The target was the alkaline proteinase inhibitor/outer membrane lipoprotein Omp19 domain-containing protein from Sphingomonadaceae.

Target sequence: MMRVRYVAGILLALAATPAAARPASEIERYYLGRYVVKTEDSARTVCRAEIAWADDVGGEFVATGCGAVPAIAESARWFFDEDKGEVRFEDPLHKSRFRLRETDAGFIAILPDESRYWFENAPKPASKPARRARRRS

Starting binder sequence: SEQARREVERAAEAFRRYLERQYAQTTDPEAREYYANAMRQLEYYQGRGLGRMILKLIEFVLAHDQRQNQ

Folding the sequences together gives this model.
């Protein structure tokens, strides 16, 4: 009994060749950073987030402690929307979950229900222990 | 590491079988498209060697399916 074999394996191997993400553009680099997520009205800290550029995926978004805000917590990738001048955040299935817009007051995240959160640049971690840094006034 | 990569690949294979079962068992066109899209994203992340994204995809889909079954 003969089996018919296809050459599809060769084509799949070639198509699976890894590719690195392109470098971030100037506008994309503008948004990179670590952020504290705060409520719009009271500026209460909700969680932390990072807008990053990974060599393999490109626009990567990492939310930490954002379970109270599922749209932020579940987002994994981001893209700059040149037509609207804002950043779009997507979950792992490419569904848009929220947007980030620059205003005179800072970066504001806008969810589909129109709730809003500040993305405030997080302080850089000290290169030395924070206790020693505080002693140097 | 190589062990972490093998573990991710095993998780991805189990997840592919899960998605295929869900797709085969549902008749709702919207649900079928959801699982078809999830299978496409799994293949995309696997083809690029993006293990971190594979794990995020698995967690996302299973959490959503669990909430729908409550």
């Amino acid at each position: 009994m003969m089996r018919v074999r296809y050459v599809a394996g060769i084509l799949l191997a070639l198509a699976a060749t890894p590719a690195a993400a392109r470098p971030a553009s100037e506008i994309e680099r503008y948004y990179l950073g670590r952020y504290v997520v705060k409520t719009e009205d009271s500026a209460r800290t909700v969680c932390r987030a990072e807008i990053a550029w990974a060599d393999d995926v490109g626009g990567e978004f990492v939310a930490t402690g954002c379970g109270a805000v599922p749209a932020i917590a579940e987002s994994a990738r981001w893209f700059f929307d040149e037509d609207k001048g804002e950043v779009r955040f997507e979950d792992p299935l490419h569904k848009s979950r929220f947007r980030l817009r620059e205003t005179d007051a800072g970066f504001i995240a806008i969810l589909p229900d129109e709730s809003r959160y500040w993305f405030e640049n997080a302080p850089k971690p000290a290169s030395k222990p924070a206790r020693r840094a505080r002693r140097r006034s | 590491s190589e062990q972490a990569r093998r573990e991710v690949e095993r998780a991805a294979e189990a997840f592919r079988r899960y998605l295929e079962r869900q797709y085969a068992q549902t008749t709702d066109p919207e649900a079928r498209e959801y699982y078809a899209n999830a299978m496409r994203q799994l293949e995309y992340y696997q083809g690029r060697g993006l293990g971190r994204m594979i794990l995020k995809l698995i967690e996302f889909v299973l959490a959503h399916d669990q909430r729908q079954n409550q």

All structures and effects on binding described here came from calculation rather than experiment.

The first candidate combined Q41M and F60R. Binder Gln41 had lain against target Leu93 and hydrogen-bonded to His94, while Phe60 covered target Glu74, Asp91, Pro92 and Leu93. The pair was predicted to be neutral. Met41 kept only Leu93. Arg60 retained Pro92 and formed a salt bridge with Glu74 but approached the positive target Arg97, so gains and losses may have cancelled.

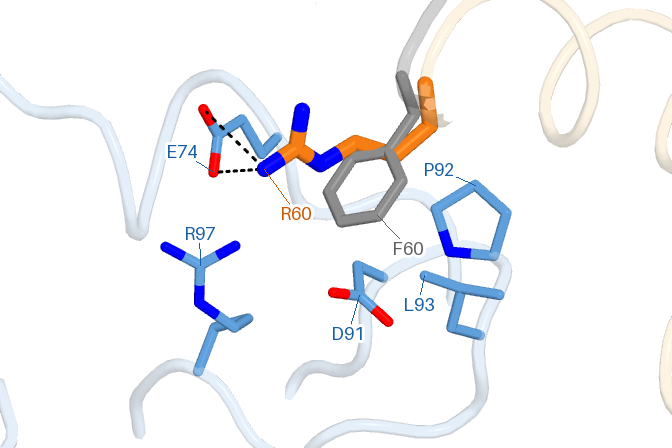
F60R near target Glu74, Pro92 and Arg97, with the old side chain gray, the new one orange and target residues blue. Throughout, dashed lines are the polar contacts of just the one model drawn; only those that persist from model to model count as bonds in the text.

Next came R52Y, which removed salt bridges to target Asp56 and Glu60, with F60W at the ring covering Pro92 and Leu93. This was predicted to be strongly deleterious. No reliable pose emerged, leaving lost charge pairing and excess bulk as possible causes.

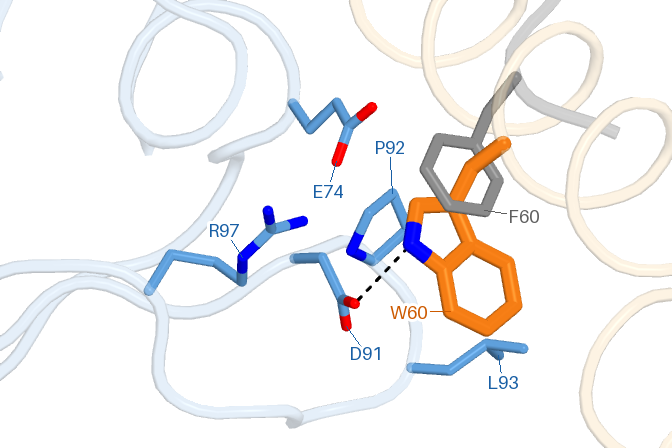
F60W beside target Glu74, Asp91, Pro92 and Leu93.

L50I altered a loop leucine resting on target Asp56 and Val57, and F60S removed the broadly packed phenylalanine. The predicted effect was neutral, and the starting design remained the baseline. Ile50 touched only Val57 and Ser60 only Pro92, suggesting that the ring was dispensable here.

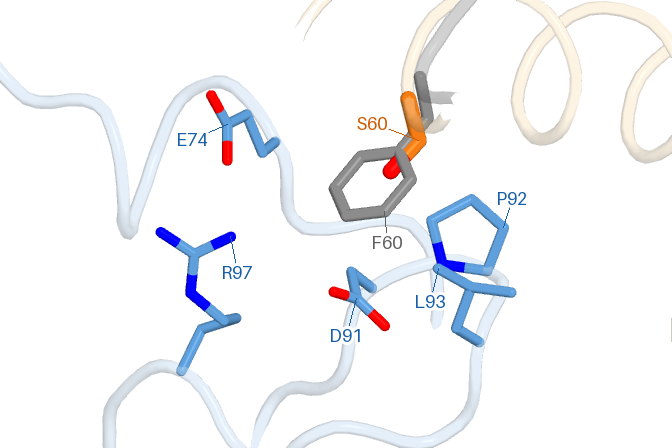
F60S with target Glu74, Pro92 and Leu93.

R48Y replaced an arginine hydrogen-bonded to the backbone of target Ala19 and Asp56, while L50A shortened the leucine on Asp56 and Val57. Predicted to be beneficial, this candidate became the baseline. The binder shifted, with Tyr48 against Ala19 and Ala50 against Asp56. A smaller loop residue may have eased the fit, though neither change was tested alone.

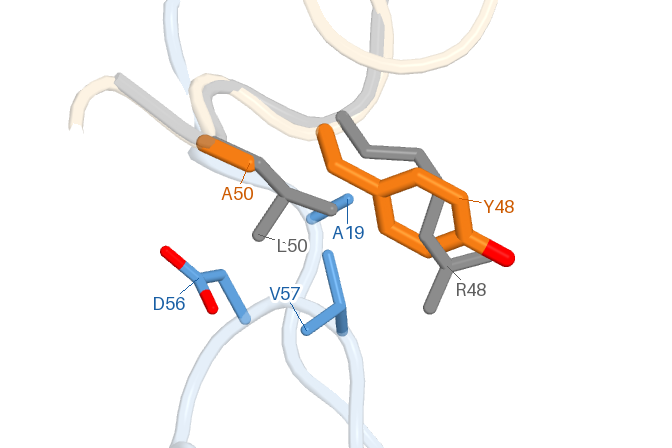
R48Y and L50A near target Ala19, Asp56 and Val57.

R10T and A11S changed two residues in the binder's first helix that had no lasting contact with the target. They were predicted to be deleterious. The pose moved, but neither new residue engaged the target, so the contacts offered no explanation. Threonine and serine favor helices less, which might have mattered.

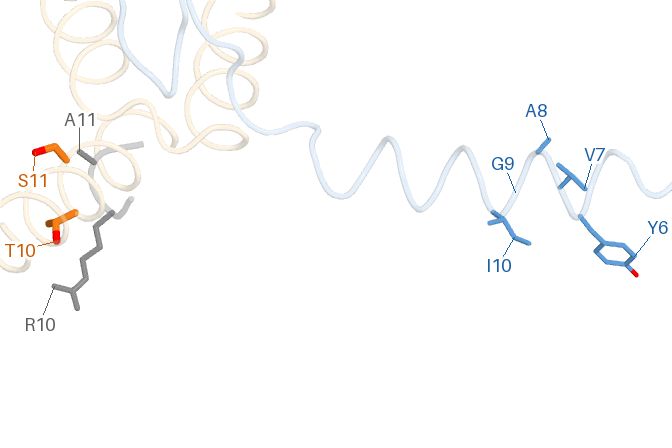
R10T and A11S, shown with target residues Tyr6 through Ile10.

E2W, at a position without steady target contact, accompanied A50G, which stripped the methyl from the residue against target Asp56. The prediction was again deleterious. In a shifted pose, Gly50 made a backbone hydrogen bond to Asp56 and binder Tyr48 also reached that residue, while Trp2 stayed unengaged. Added loop flexibility may have outweighed the new contacts.

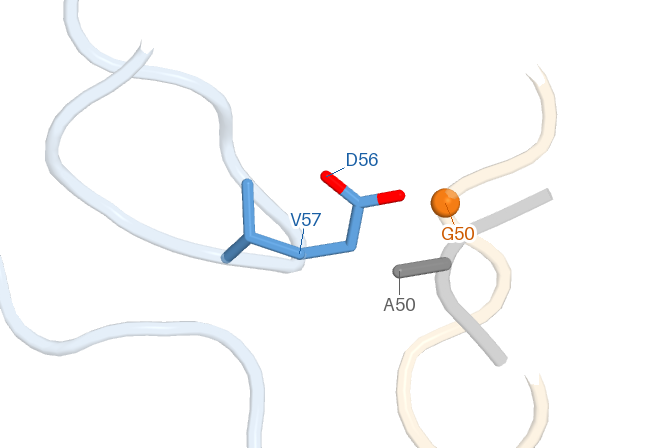
A50G next to target Asp56 and Val57.

Q41N shortened the glutamine lying on target Leu93 and His94, and Y44L replaced a tyrosine that grazed target Arg77. Together they were predicted to be beneficial and were carried forward. As the binder repositioned, Asn41 held Leu93 and hydrogen-bonded to His94, Leu44 brushed His94, and binder Tyr45 gained packing against it. The smaller side chains probably let the second helix settle around this target loop.

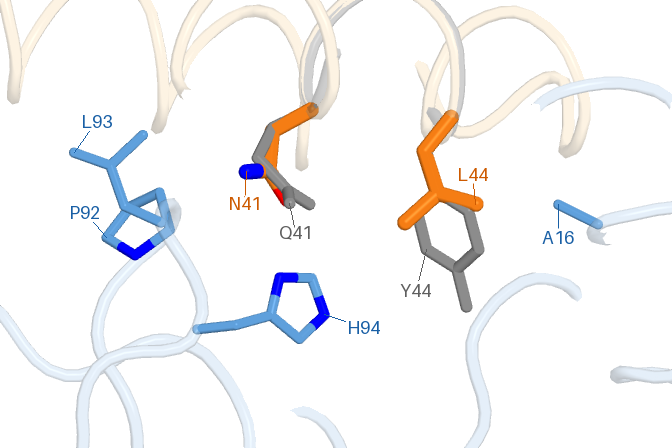
Q41N and Y44L beside target Pro92, Leu93 and His94.

N41Q and A50L restored two starting residues, replacing the asparagine on target Leu93 and His94 and the alanine on Asp56. The combination was predicted to be strongly deleterious. Gln41 kept the same contacts, Leu50 added Val57, and binder Arg52 regained its Asp56 salt bridge. However, the pose shifted, and binder Tyr45, Met53 and Lys56 lost target His94, Ala76 and Phe61, respectively. The longer side chains may have levered the binder out of position.

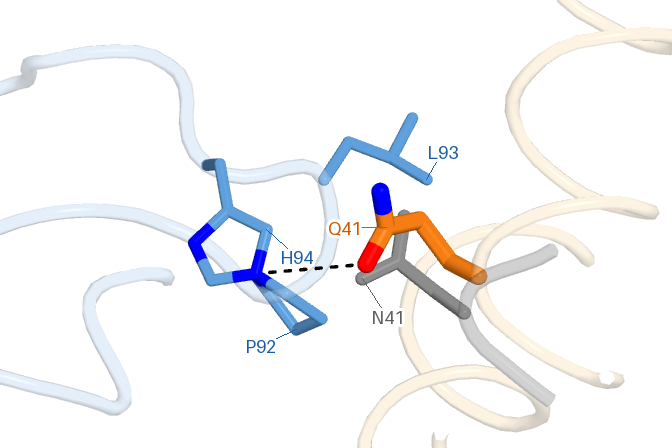
N41Q with target Pro92, Leu93 and His94.

M53V shortened a methionine spanning target Val57, Ala76 and Arg77, and F60K replaced the ring over Glu74, Asp91, Pro92 and Leu93. This candidate was predicted to be severely deleterious and gave no dependable pose. Since position 60 had earlier tolerated arginine and serine, losing methionine's reach was the likelier cause.

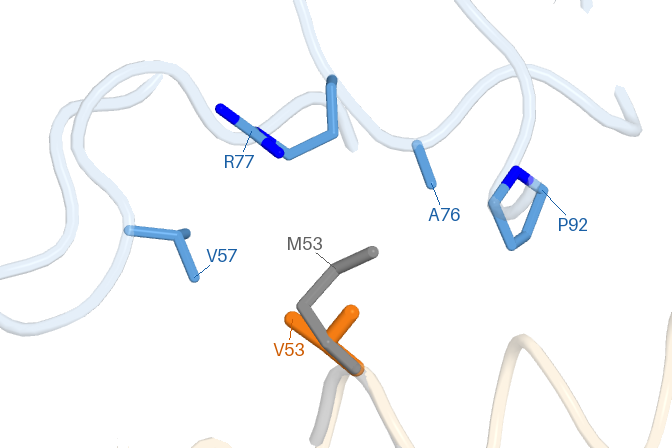
M53V among target Val57, Ala76, Arg77 and Pro92.

Y45F removed the hydroxyl from a tyrosine that hydrogen-bonded to the backbone of target Pro92 and lay on His94. With it, L57W enlarged the leucine against Pro92 and Leu93. The predicted result was strongly deleterious, with no trustworthy pose. Either the missing hydrogen bond or crowding by the indole could have been responsible.

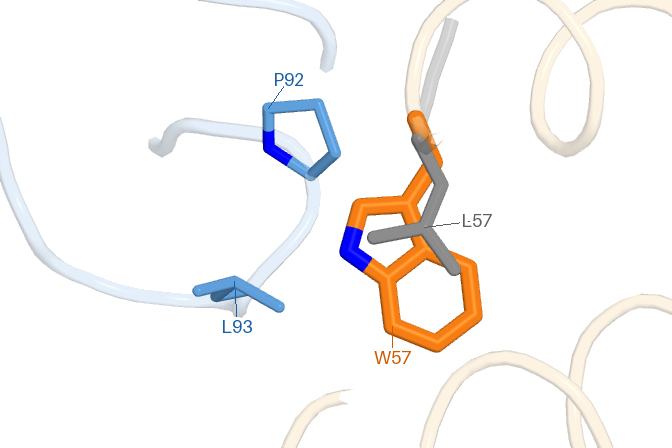
L57W beside target Pro92 and Leu93.

R16F changed a residue with no consistent target contact, while K56N replaced a lysine that formed a salt bridge with target Glu60 and a hydrogen bond to the Phe61 backbone. These were predicted to be markedly deleterious. Phe16 stayed unengaged and Asn56 lay against Ala76. In the shifted pose, binder Arg52 packed on Glu60 and Tyr45 lost His94. Asparagine probably lacked the length and charge to stand in for lysine.

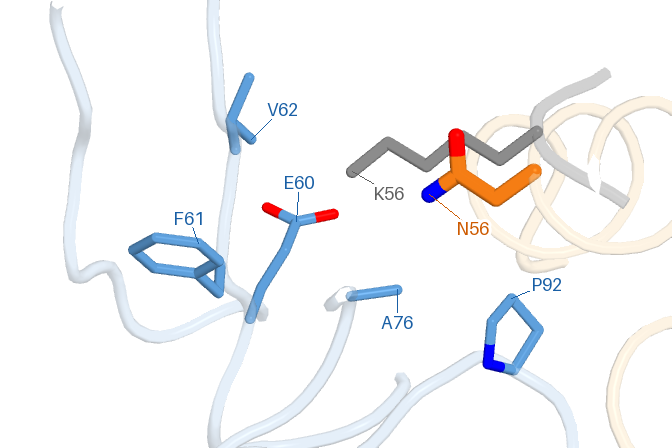
K56N near target Glu60, Phe61 and Ala76.

In the binder's loop, G49A replaced a glycine that skimmed target Asp56, and A50I enlarged the alanine resting on it. A large deleterious effect was predicted. Ala49 reached target Pro18, Ile50 moved onto Val57, and binder Arg52 paired with Asp56. Isoleucine had been tolerated in place of leucine, but may have forfeited the closer fit that alanine allowed.

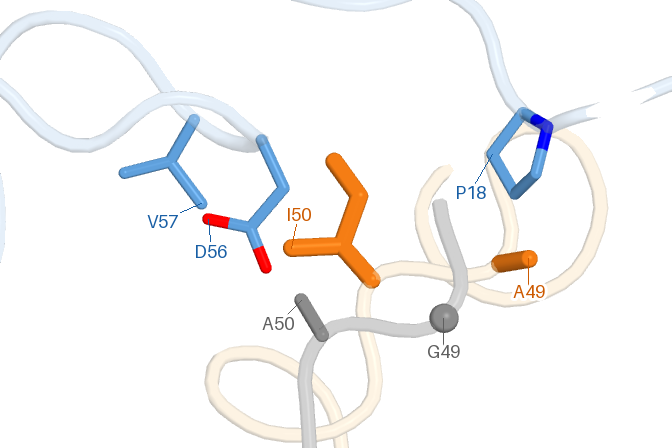
G49A and A50I with target Pro18, Asp56 and Val57.

M39T, at a position that did not engage the target, came with Y48F, at a tyrosine by then lying on target Ala20 and Val57. This was predicted to be neutral, and the baseline stood. Thr39 made no steady contact and Phe48 only brushed Pro18 and Asp56, implying that the tyrosine's packing contributed little.

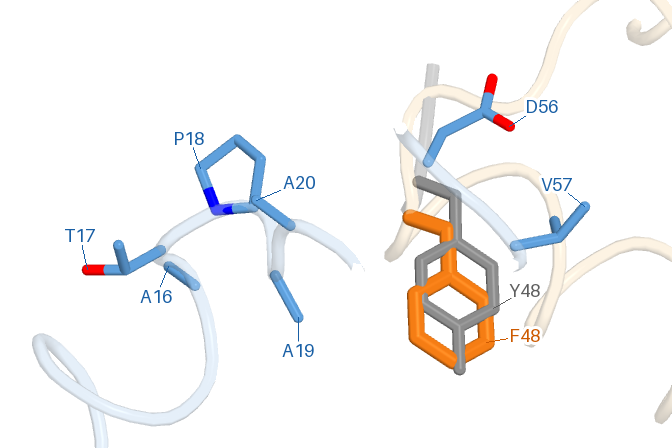
Y48F near target Pro18, Ala20, Asp56 and Val57.

N41Q lengthened the residue on target Leu93 and His94, this time alongside M53N at the methionine across Val57, Ala76 and Arg77. The pair was predicted to be highly deleterious, and no convincing pose was found. A short polar residue probably could not replace methionine's packing, although Gln41 had also featured in an earlier setback.

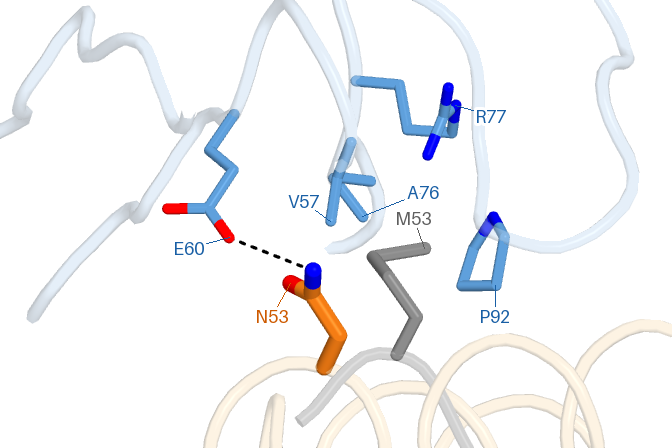
M53N among target Val57, Ala76 and Arg77.

R40L altered a residue without a stable target contact, and R52Q removed the salt bridge to target Glu60. The outcome was predicted to be strongly deleterious. The binder moved, Leu40 remained unengaged, and Gln52 scarcely reached Glu60. As with R52Y, this pointed to a need for positive charge at position 52.

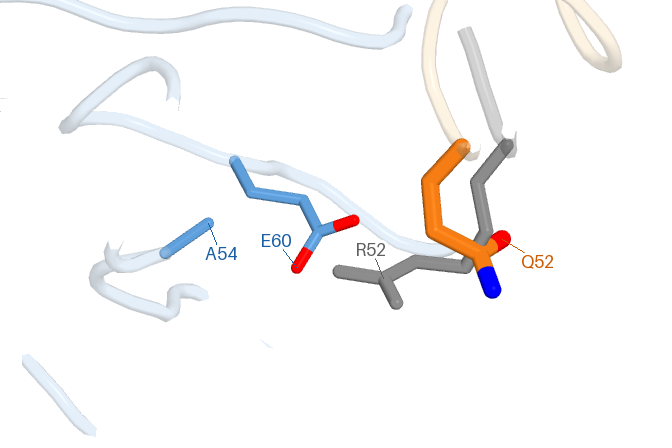
R52Q beside target Ala54 and Glu60.

Y48R and G49R replaced the tyrosine on target Ala20 and Val57 and the glycine grazing Asp56. They were predicted to be beneficial, giving a new baseline. Arg48 hydrogen-bonded to the Asp56 backbone and Arg49 lay against target Pro18. Extra positive charge may have suited this acidic neighborhood, though neither formed a salt bridge. Arginine's return at position 48 also hinted that the earlier gain had owed more to L50A.

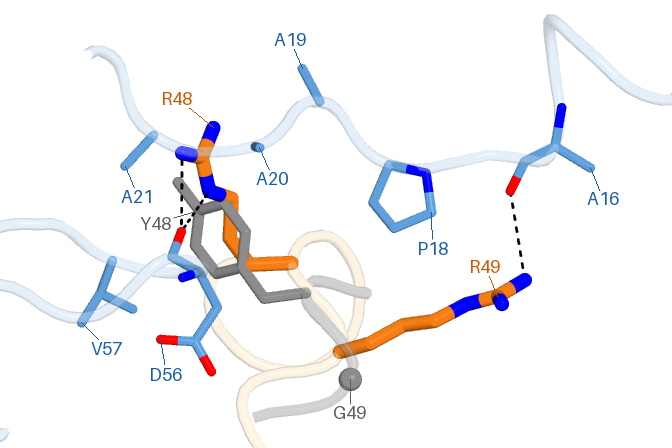
Y48R and G49R near target Pro18, Ala20, Asp56 and Val57.

G47Y put a ring where glycine had made no lasting target contact, and L57W again replaced the leucine on target Pro92 and Leu93. The changes were predicted to be severely deleterious, with no reliable pose. Both candidates carrying Trp57 had ended this way, suggesting too little room for it, though each had another change.

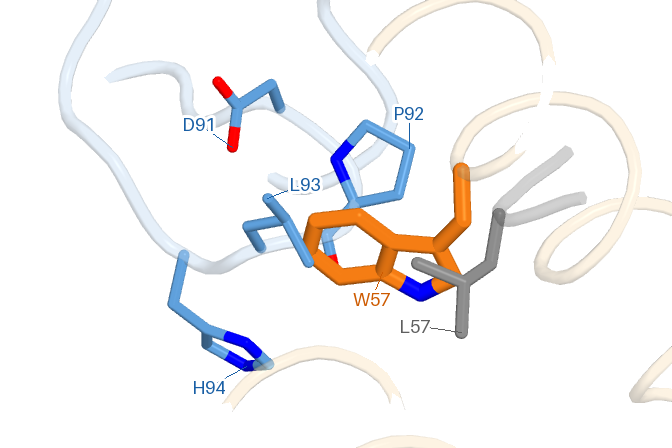
L57W with target Asp91, Pro92, Leu93 and His94.

A50K lengthened the alanine on target Asp56, while K56I removed the lysine's hydrogen bond to the target Phe61 backbone. This was predicted to be strongly deleterious. Lys50 only grazed Asp56 and Val57, and Ile56 lay on target Pro92, which binder Met53 no longer touched. Both bulk at position 50 and the lost lysine plausibly contributed.

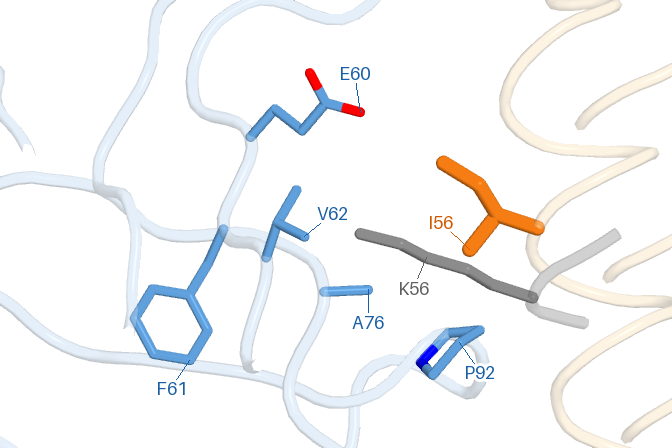
K56I near target Glu60, Phe61 and Pro92.

The best design was therefore the baseline established by Y48R and G49R. It differed from the start by Q41N, Y44L, G49R and L50A, had a confidently modelled interface, and was predicted to bind far better.

Final binder sequence: SEQARREVERAAEAFRRYLERQYAQTTDPEAREYYANAMRNLELYQGRRAGRMILKLIEFVLAHDQRQNQ

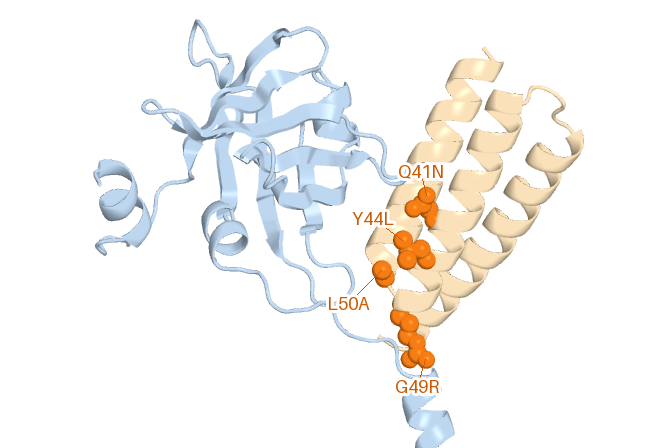
The final complex, with the target pale blue, the binder pale orange and side chains differing from the start as orange spheres.

The predictions favored a binder that enclosed the target's Pro92, Leu93 and His94. Binder Tyr34 and Leu57 supplied hydrophobic packing, while Asn37, Asn41 and Tyr45 supplied hydrogen bonds. The short amide at position 41 was preferred, together with Leu44. Alongside, the long, flexible Met53 spanned target Val57, Ala76, Arg77 and Pro92. Phe60 packed broadly but appeared more replaceable.

Around that core, the models favored long, positive side chains: binder Arg52 for target Glu60, Lys56 for the Phe61 backbone, and Arg48 and Arg49 by Asp56 and Pro18. Binder Arg67 also paired with target Glu74, though it was never varied. At position 50, alanine fared best.

The predictions argued against glycine or bulk at position 50, short residues at 53, tryptophan at 57, and removing the charge at 52 or 56, and more tentatively against losing the Tyr45 hydroxyl. Because every candidate carried paired changes, these preferences remained inferences, firmest where a pattern recurred.